# Minibinder designs against the flavin reductase RutF

The target was RutF from Nocardia, an NADH-FMN oxidoreductase of the flavin reductase (DIM6/NTAB) family.

Target sequence: MLLRADHSATPAPERCLRLYRKLAAGVCVVSAQAASGPVGLTASTVTSLSLRPPLLLAGLAVGSYTLASIEQSRTFGVHLLGERQRELAEDFASATGTRFDGHDHRHVLGVPVLNDTLGWAVCLLIDARRYGDHVLIVGEVAAVDSAEGQPLIWHDRSFGRLHDRRRIHSIADTHDEMWVNGT

Starting minibinder: SDRPPFSAEEKQQALGTARTVFAETEGEEAQIALRFFRKRLLLRVDLTGEQRAAVRRYPDPARFAQLMERILG

Predicted complex (target, then binder):
Amino acid sequence: MLLRADHSATPAPERCLRLYRKLAAGVCVVSAQAASGPVGLTASTVTSLSLRPPLLLAGLAVGSYTLASIEQSRTFGVHLLGERQRELAEDFASATGTRFDGHDHRHVLGVPVLNDTLGWAVCLLIDARRYGDHVLIVGEVAAVDSAEGQPLIWHDRSFGRLHDRRRIHSIADTHDEMWVNGT
Amino acid sequence: SDRPPFSAEEKQQALGTARTVFAETEGEEAQIALRFFRKRLLLRVDLTGEQRAAVRRYPDPARFAQLMERILG
């Protein structure tokens, strides 16, 4: 008599991936100081977590060199890329492009920080925990700055830009006009 | 354990980074750096009660790397 696995408990990975591709995200570079020099990795998994205290989080693939460097140094940088910085994102996304050579940068609290991004934060690593094939890192922000500009976007396996930003005036007034037309 | 000790490489990196930052900062920036490296040490290293008290109250950015070296031993 054979026991069979219950496949109904987990959706097929392809179906999950189709959903994940719909999530639009800002494009970031996560950086660290390794013994070999500054390193970085393009990520779209960065989000804000808290204001009091100021926290960010990111999911980094198990086995990444940048993740290992973050765990060793207990510090990291986060950079929000501007809409014109696709090439920078591509450089840090490649397997051979983890190093900062040829990229304008400085150090803040010993952490490599790229110049001329939309914004950056230097973080103290306060937690790192594995979930499946990624490690979730939590960083407390110790230094931060930002600049004017529009973000580089990742959506549906493509880099994009915000094209059509509209301020919301009054949704109630708009809805009332739609329904009051009384057809 | 929750807070593994620094390896020899980690110790060298942590001390070198702190020395560089404190050599390059003064005034308010040095105070920001002091709070950063203090918190890093308190979170990363399993300290005795006496060591923890010393780290928490140590006021001098210029000499904080010397305190770190003593503690990381």

All structures and outcomes here were predicted by computer, and none was measured in an experiment.

## The second helix and the target's strands

Design 1 was F36N+R44E. Binder Phe36 had rested on target Thr75, Leu109, Val122, Leu124 and Ala142, while binder Arg44 lay against the likewise positive target Arg74. The pair was predicted to be harmful, leaving the starting design as the incumbent. No reliable pose emerged. Putting polar asparagine on a largely hydrophobic patch may have outweighed any relief of charge repulsion.

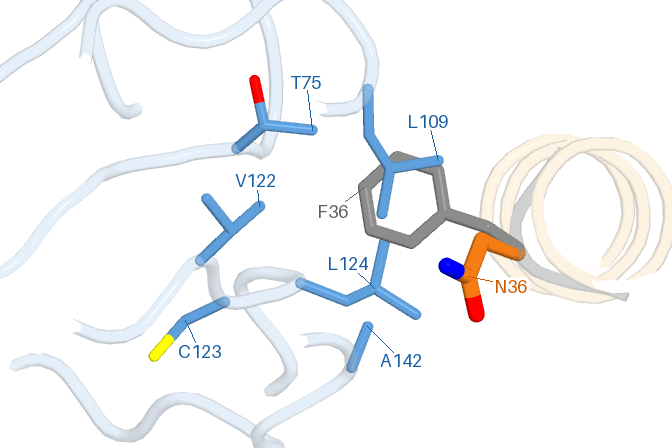
F36N overlaid on the incumbent's pose near target Thr75, Leu109 and Leu124, with the old side chain gray, the new orange and target residues blue. These views use one predicted model apiece and draw its polar contacts as dashes; the discussion ignores those that don't recur across predictions.

Design 2, F36W+K39Q, enlarged the same ring and replaced binder Lys39, which touched target Leu124 and formed a salt bridge with Glu140. It was computed to be unfavorable. The binder could not be placed with certainty, so crowding by tryptophan and loss of the charge pair both remained possible causes.

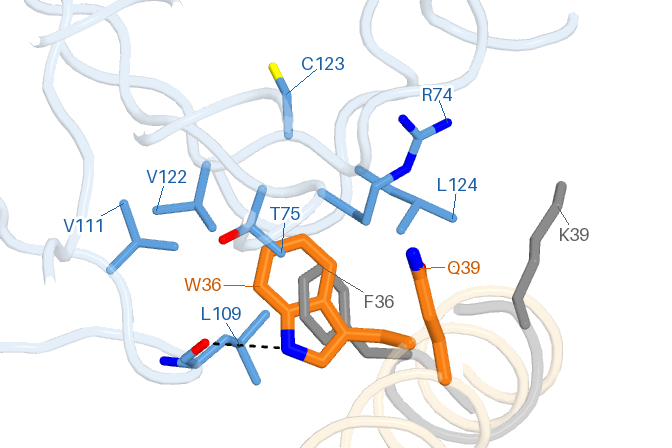
F36W+K39Q beside target Thr75, Leu109 and Leu124.

Design 3, A33F+F36E, changed binder Ala33, which grazed target Leu109, and made the patch contact at position 36 acidic. The edits were predicted to destabilize the complex. The pose was unresolved, but burying a carboxylate among leucines would probably be costly.

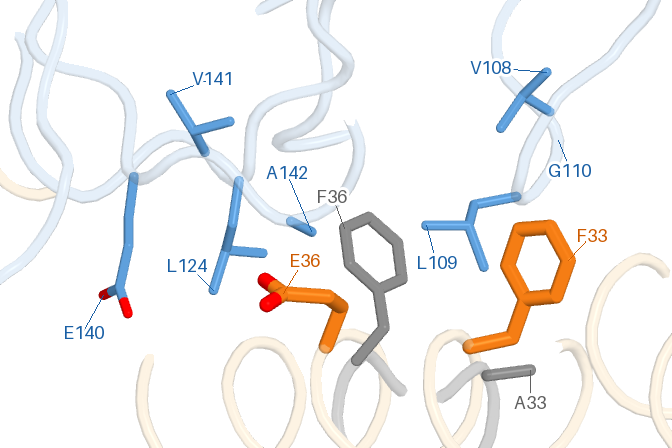
A33F+F36E overlaid on the incumbent's pose near target Leu109, Leu124 and Ala142.

## Contacts along both helices

In design 4, E10H+F37V, the binder gave up Glu10, which leaned on target Gln72, and Phe37, which skimmed target Leu109. The result was computed to be unfavorable. Without a dependable pose, contacts could not explain it.

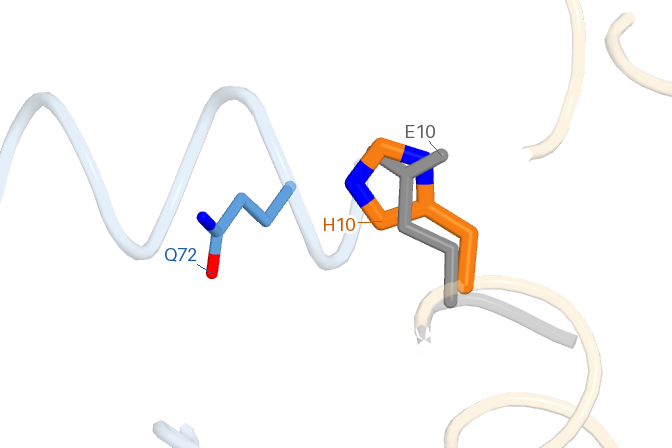
E10H beside target Gln72.

Design 5 was Q13G+T17S. Binder Gln13 had hydrogen-bonded to the backbone of target Gln33, and binder Thr17 had brushed target Leu109 and Gly110. The pair was predicted to be harmful. Its placement was uncertain, though glycine could not keep that side-chain bond and may have loosened the first helix.

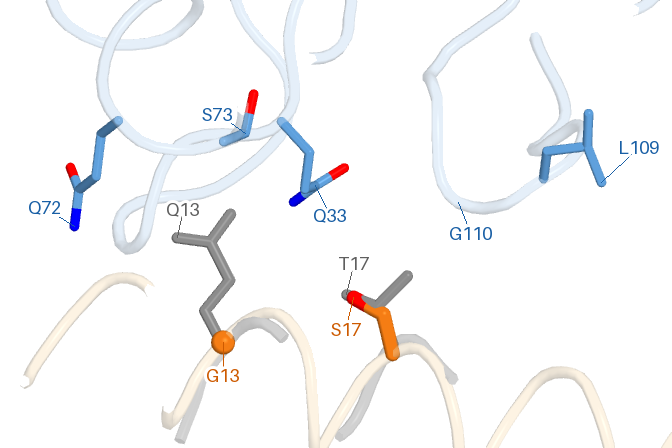
Q13G+T17S overlaid on the incumbent's pose near target Gln33, Leu109 and Gly110.

Design 6, E9A+R40L, replaced binder Glu9, marginally touching target Ala35 and Gln72, and binder Arg40, which met target Leu124 and hydrogen-bonded to the Ser73 backbone. It was predicted to be harmless but was not adopted. Binder Ala9 made no lasting contact, Leu40 kept target Leu124, and the binder's N-terminal loop gained contacts with target Ser73 and Arg74. The arginine's hydrogen bond seemed dispensable.

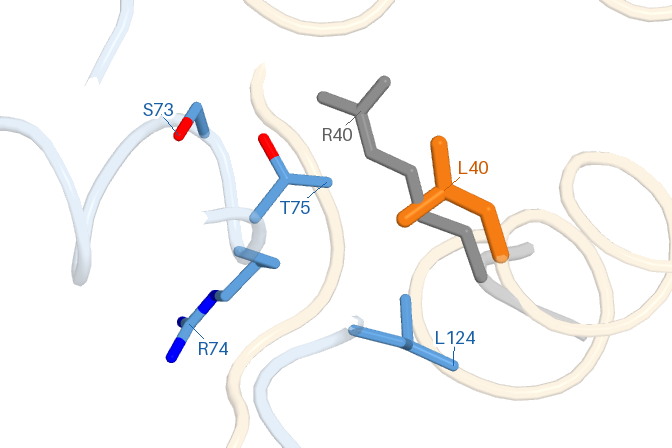
R40L beside target Ser73 and Leu124.

Design 7, E10H+F36S, again altered the binder's contacts with target Gln72 and the hydrophobic patch. It was predicted to destabilize the complex and gave no trustworthy pose. Serine was probably too small and polar to cover the patch, although E10H had also appeared in an earlier loss.

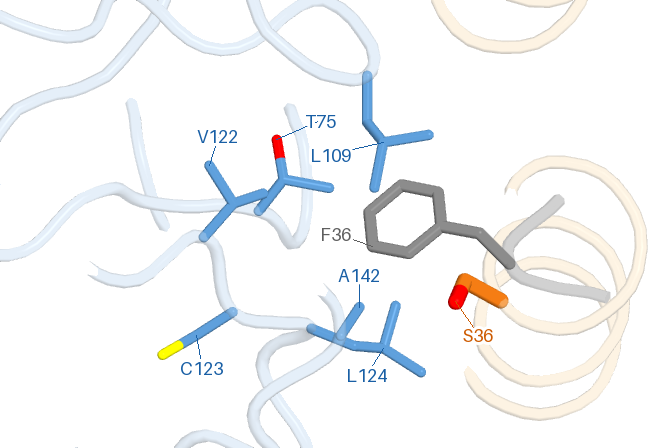
F36S overlaid on the incumbent's pose near target Thr75, Leu109, Leu124 and Ala142.

## The N-terminal loop and the surface around target Arg74

Design 8 was D2N+R44Y. Binder Asp2 had no persistent partner, and Arg44 still faced target Arg74. This pair was computed to be strongly favorable and became the incumbent.

Binder Tyr44 lay against target Arg74 and hydrogen-bonded to the Leu125 backbone, while binder Asn2 stayed unengaged. Binder Arg3 gained a salt bridge with target Glu71, and binder Pro4 and Phe6 engaged target Arg74, although contacts with target Gln33 and Val122 lapsed. Exchanging repulsion for aromatic packing and a hydrogen bond was a plausible explanation, but R44Y was not tested alone.

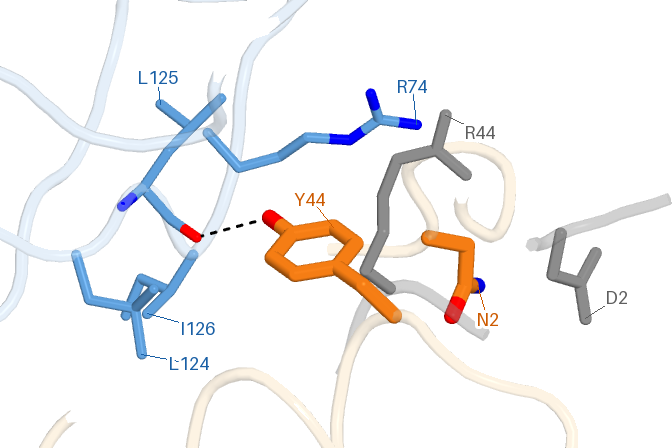
D2N+R44Y with target Arg74, Leu124, Leu125 and Ile126.

Design 9, S1M+Y44F, changed binder Ser1, which grazed target Ile126, and removed the hydroxyl that reached target Leu125. It was predicted to be harmful. Binder Met1 made only glancing contacts, and Phe44 rested on target Arg74 and Leu124 without the backbone bond, suggesting that the hydroxyl mattered. The salt bridge to target Glu71 also disappeared.

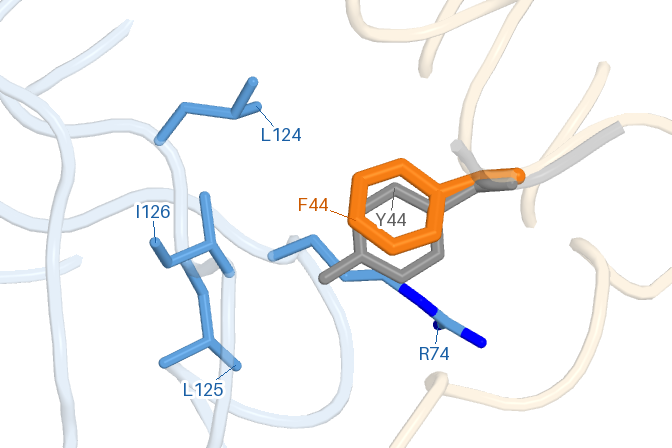
Y44F beside target Arg74, Leu124 and Leu125.

Design 10, K39Y+Y44R, replaced the binder's lysine at target Leu124 and Glu140 and its tyrosine at target Arg74 and Leu125. The edits were predicted to destabilize the complex severely. No credible pose remained, perhaps because a salt bridge was removed just as like-charge repulsion returned.

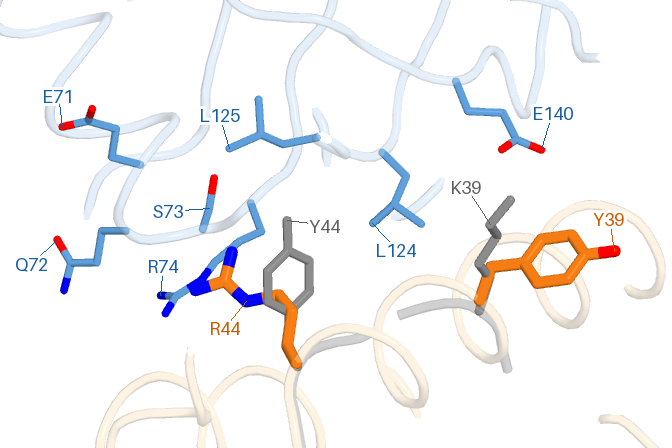
K39Y+Y44R overlaid on the incumbent's pose near target Arg74, Leu125 and Glu140.

Design 11, T17A+Y44F, trimmed the binder's light contact with target Leu109 and Gly110 and again removed the hydroxyl bonded to Leu125. It was computed to be strongly unfavorable. Binder Phe44 kept only target Arg74, binder Ala17 had no stable partner, and binder Leu43 left target Leu124. The missing hydrogen bond probably contributed, and the steeper fall than in design 9 hinted at a cost from alanine too.

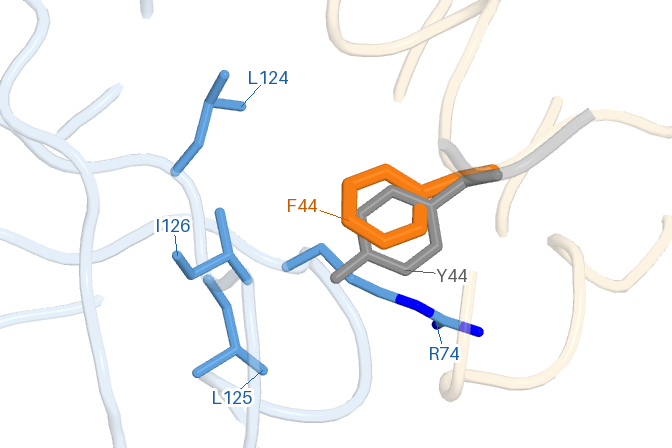
Y44F with target Arg74, Leu125 and Ile126.

Design 12 was P4D+T17M. The backbone of binder Pro4 had bonded to target Arg74, while binder Thr17 skirted target Leu109 and Gly110. The pair was predicted to be harmless, and the incumbent stayed. Binder Asp4 preserved the bond, which apparently did not require proline, and Met17 reached target Gln33 and Gly110. Binder Arg3 traded target Glu71 for the Ile126 backbone.

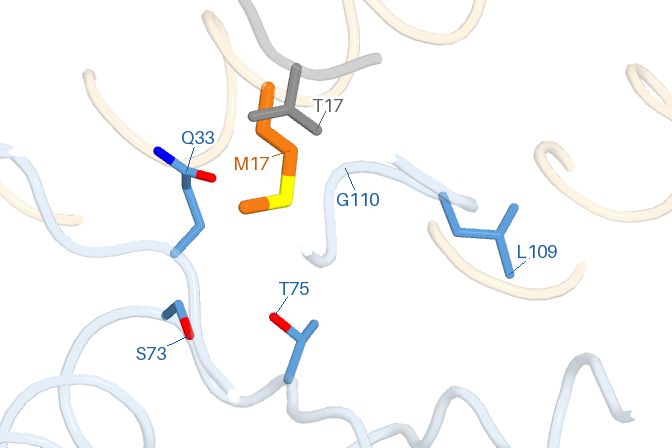
T17M beside target Gln33 and Gly110.

## Around target Leu109 and Leu124

Design 13, S1H+R40N, edited the binder's serine near target Ile126 and its arginine at target Ser73 and Leu124. It was computed to be neutral and was not kept. Binder His1 remained peripheral, and Asn40 retained only target Leu124, again suggesting that the bond to target Ser73 added little.

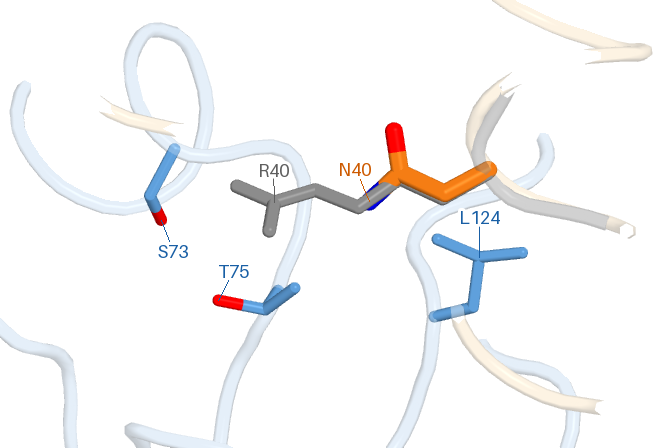
R40N beside target Ser73, Thr75 and Leu124.

Design 14, I32Y+A33V, enlarged binder Ile32, which sat on target Leu109, and binder Ala33, which just reached it. This was predicted to be very harmful. Binder Tyr32 found no consistent contact, and Val33 still only brushed the leucine. The loss of a fitted aliphatic contact was a likely cause, though valine also suits helices less well than alanine.

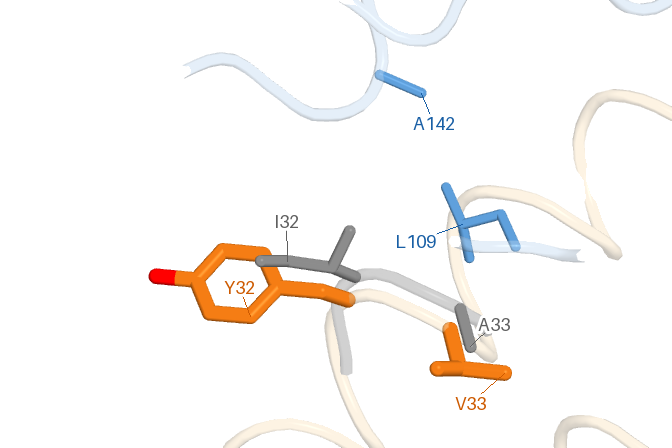
I32Y+A33V beside target Leu109 and Ala142.

Design 15, F36Y+R40W, added a hydroxyl to the binder's ring on the hydrophobic patch and replaced its arginine at target Ser73 and Leu124. It was computed to be highly unfavorable. Binder Tyr36 kept the same neighbors and Trp40 kept target Leu124, while the bonds to target Ser73 and Glu71 vanished. Each of those losses had been tolerated before, so contacts explained little. A buried hydroxyl or an oversized indole might have been responsible.

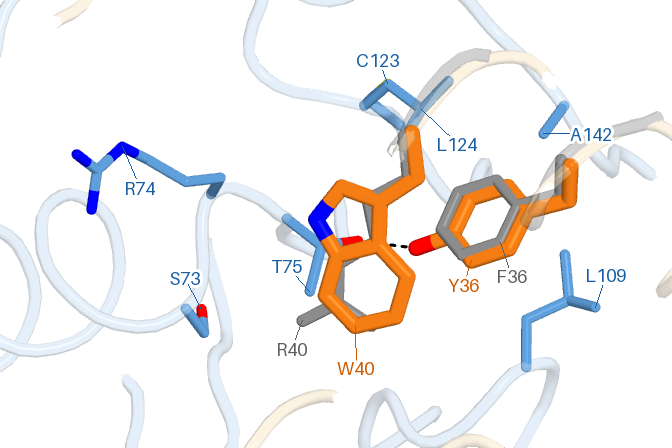
F36Y+R40W among target Thr75, Leu109, Leu124 and Ala142.

## The rim near target Glu71 and Gln72

Design 16 was R3L+R40Q. Binder Arg3 had touched target Ala128 and paired with Glu71, and binder Arg40 had contacted target Ser73 and Leu124. The edits were predicted to be helpful, giving a new incumbent. Binder Leu3 settled on target Leu125 and Asp127, and binder Gln40 retained target Leu124. Nonpolar packing may have been worth more than the salt bridge, though neither edit was isolated.

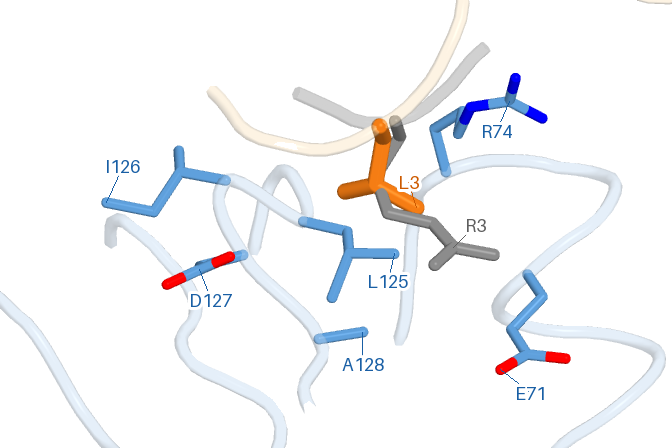
R3L beside target Glu71, Leu125 and Asp127.

Design 17, E10L+L43F, replaced binder Glu10, now touching target Gln72 and salt-bridged to Arg74, and binder Leu43, which lay on target Leu124. The pair was predicted to be harmful. Binder Leu10 kept target Gln72 without the bridge, binder Phe43 shifted to target Ile126, and binder Gln13 lost a hydrogen bond to target Gln72. Reduced polar pairing or displaced packing could have accounted for the decline.

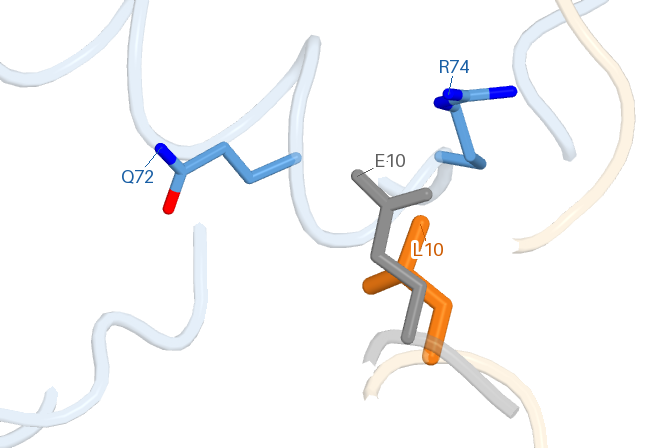
E10L beside target Gln72 and Arg74.

Design 18, E10Q+Q40M, changed the same glutamate at target Gln72 and Arg74, along with the binder's glutamine on target Leu124. It was predicted to stabilize the complex and became the incumbent. Binder Gln10 touched target Gln72 and hydrogen-bonded to its backbone, binder Met40 covered target Leu124, and binder Leu3 gained target Arg74. An amide can donate a hydrogen bond where a carboxylate cannot, and methionine suits a leucine surface, so either edit could have helped.

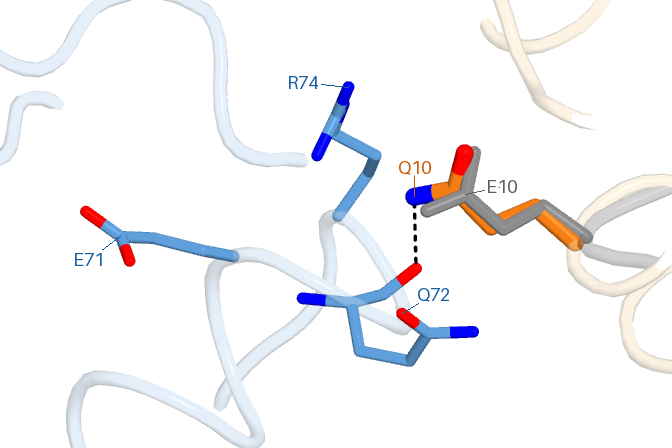
E10Q beside target Glu71, Gln72 and Arg74.

## The whole interface

Design 18 was the best overall. It carried D2N+R3L+E10Q+R40M+R44Y and was computed to be far more favorable than the start.

Final sequence: SNLPPFSAEQKQQALGTARTVFAETEGEEAQIALRFFRKMLLLYVDLTGEQRAAVRRYPDPARFAQLMERILG

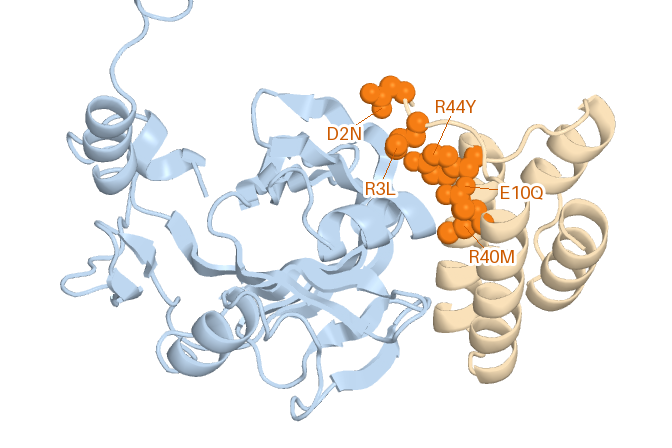
The final complex, with the target pale blue, the binder pale orange and side chains differing from the start as orange spheres.

The predictions favored a hydrophobic second helix over target Leu109 and Leu124, with binder Phe36 at the center, aliphatic Ile32 and Leu43 on either side, and Lys39 paired with target Glu140. At binder position 44 they favored tyrosine, with its ring against target Arg74 and its hydroxyl at the Leu125 backbone. Binder position 40 was more permissive, accepting leucine, asparagine, glutamine and methionine. At the rim, the preferred binder had leucine at position 3 and hydrogen-bonding glutamines at 10 and 13.

The predictions disfavored designs with polar or larger replacements for binder Phe36, arginine or phenylalanine at 44, aromatic rings at 32 or 43, or no positive charge at 39. Because every design paired its edits, these preferences for single positions remained inferences.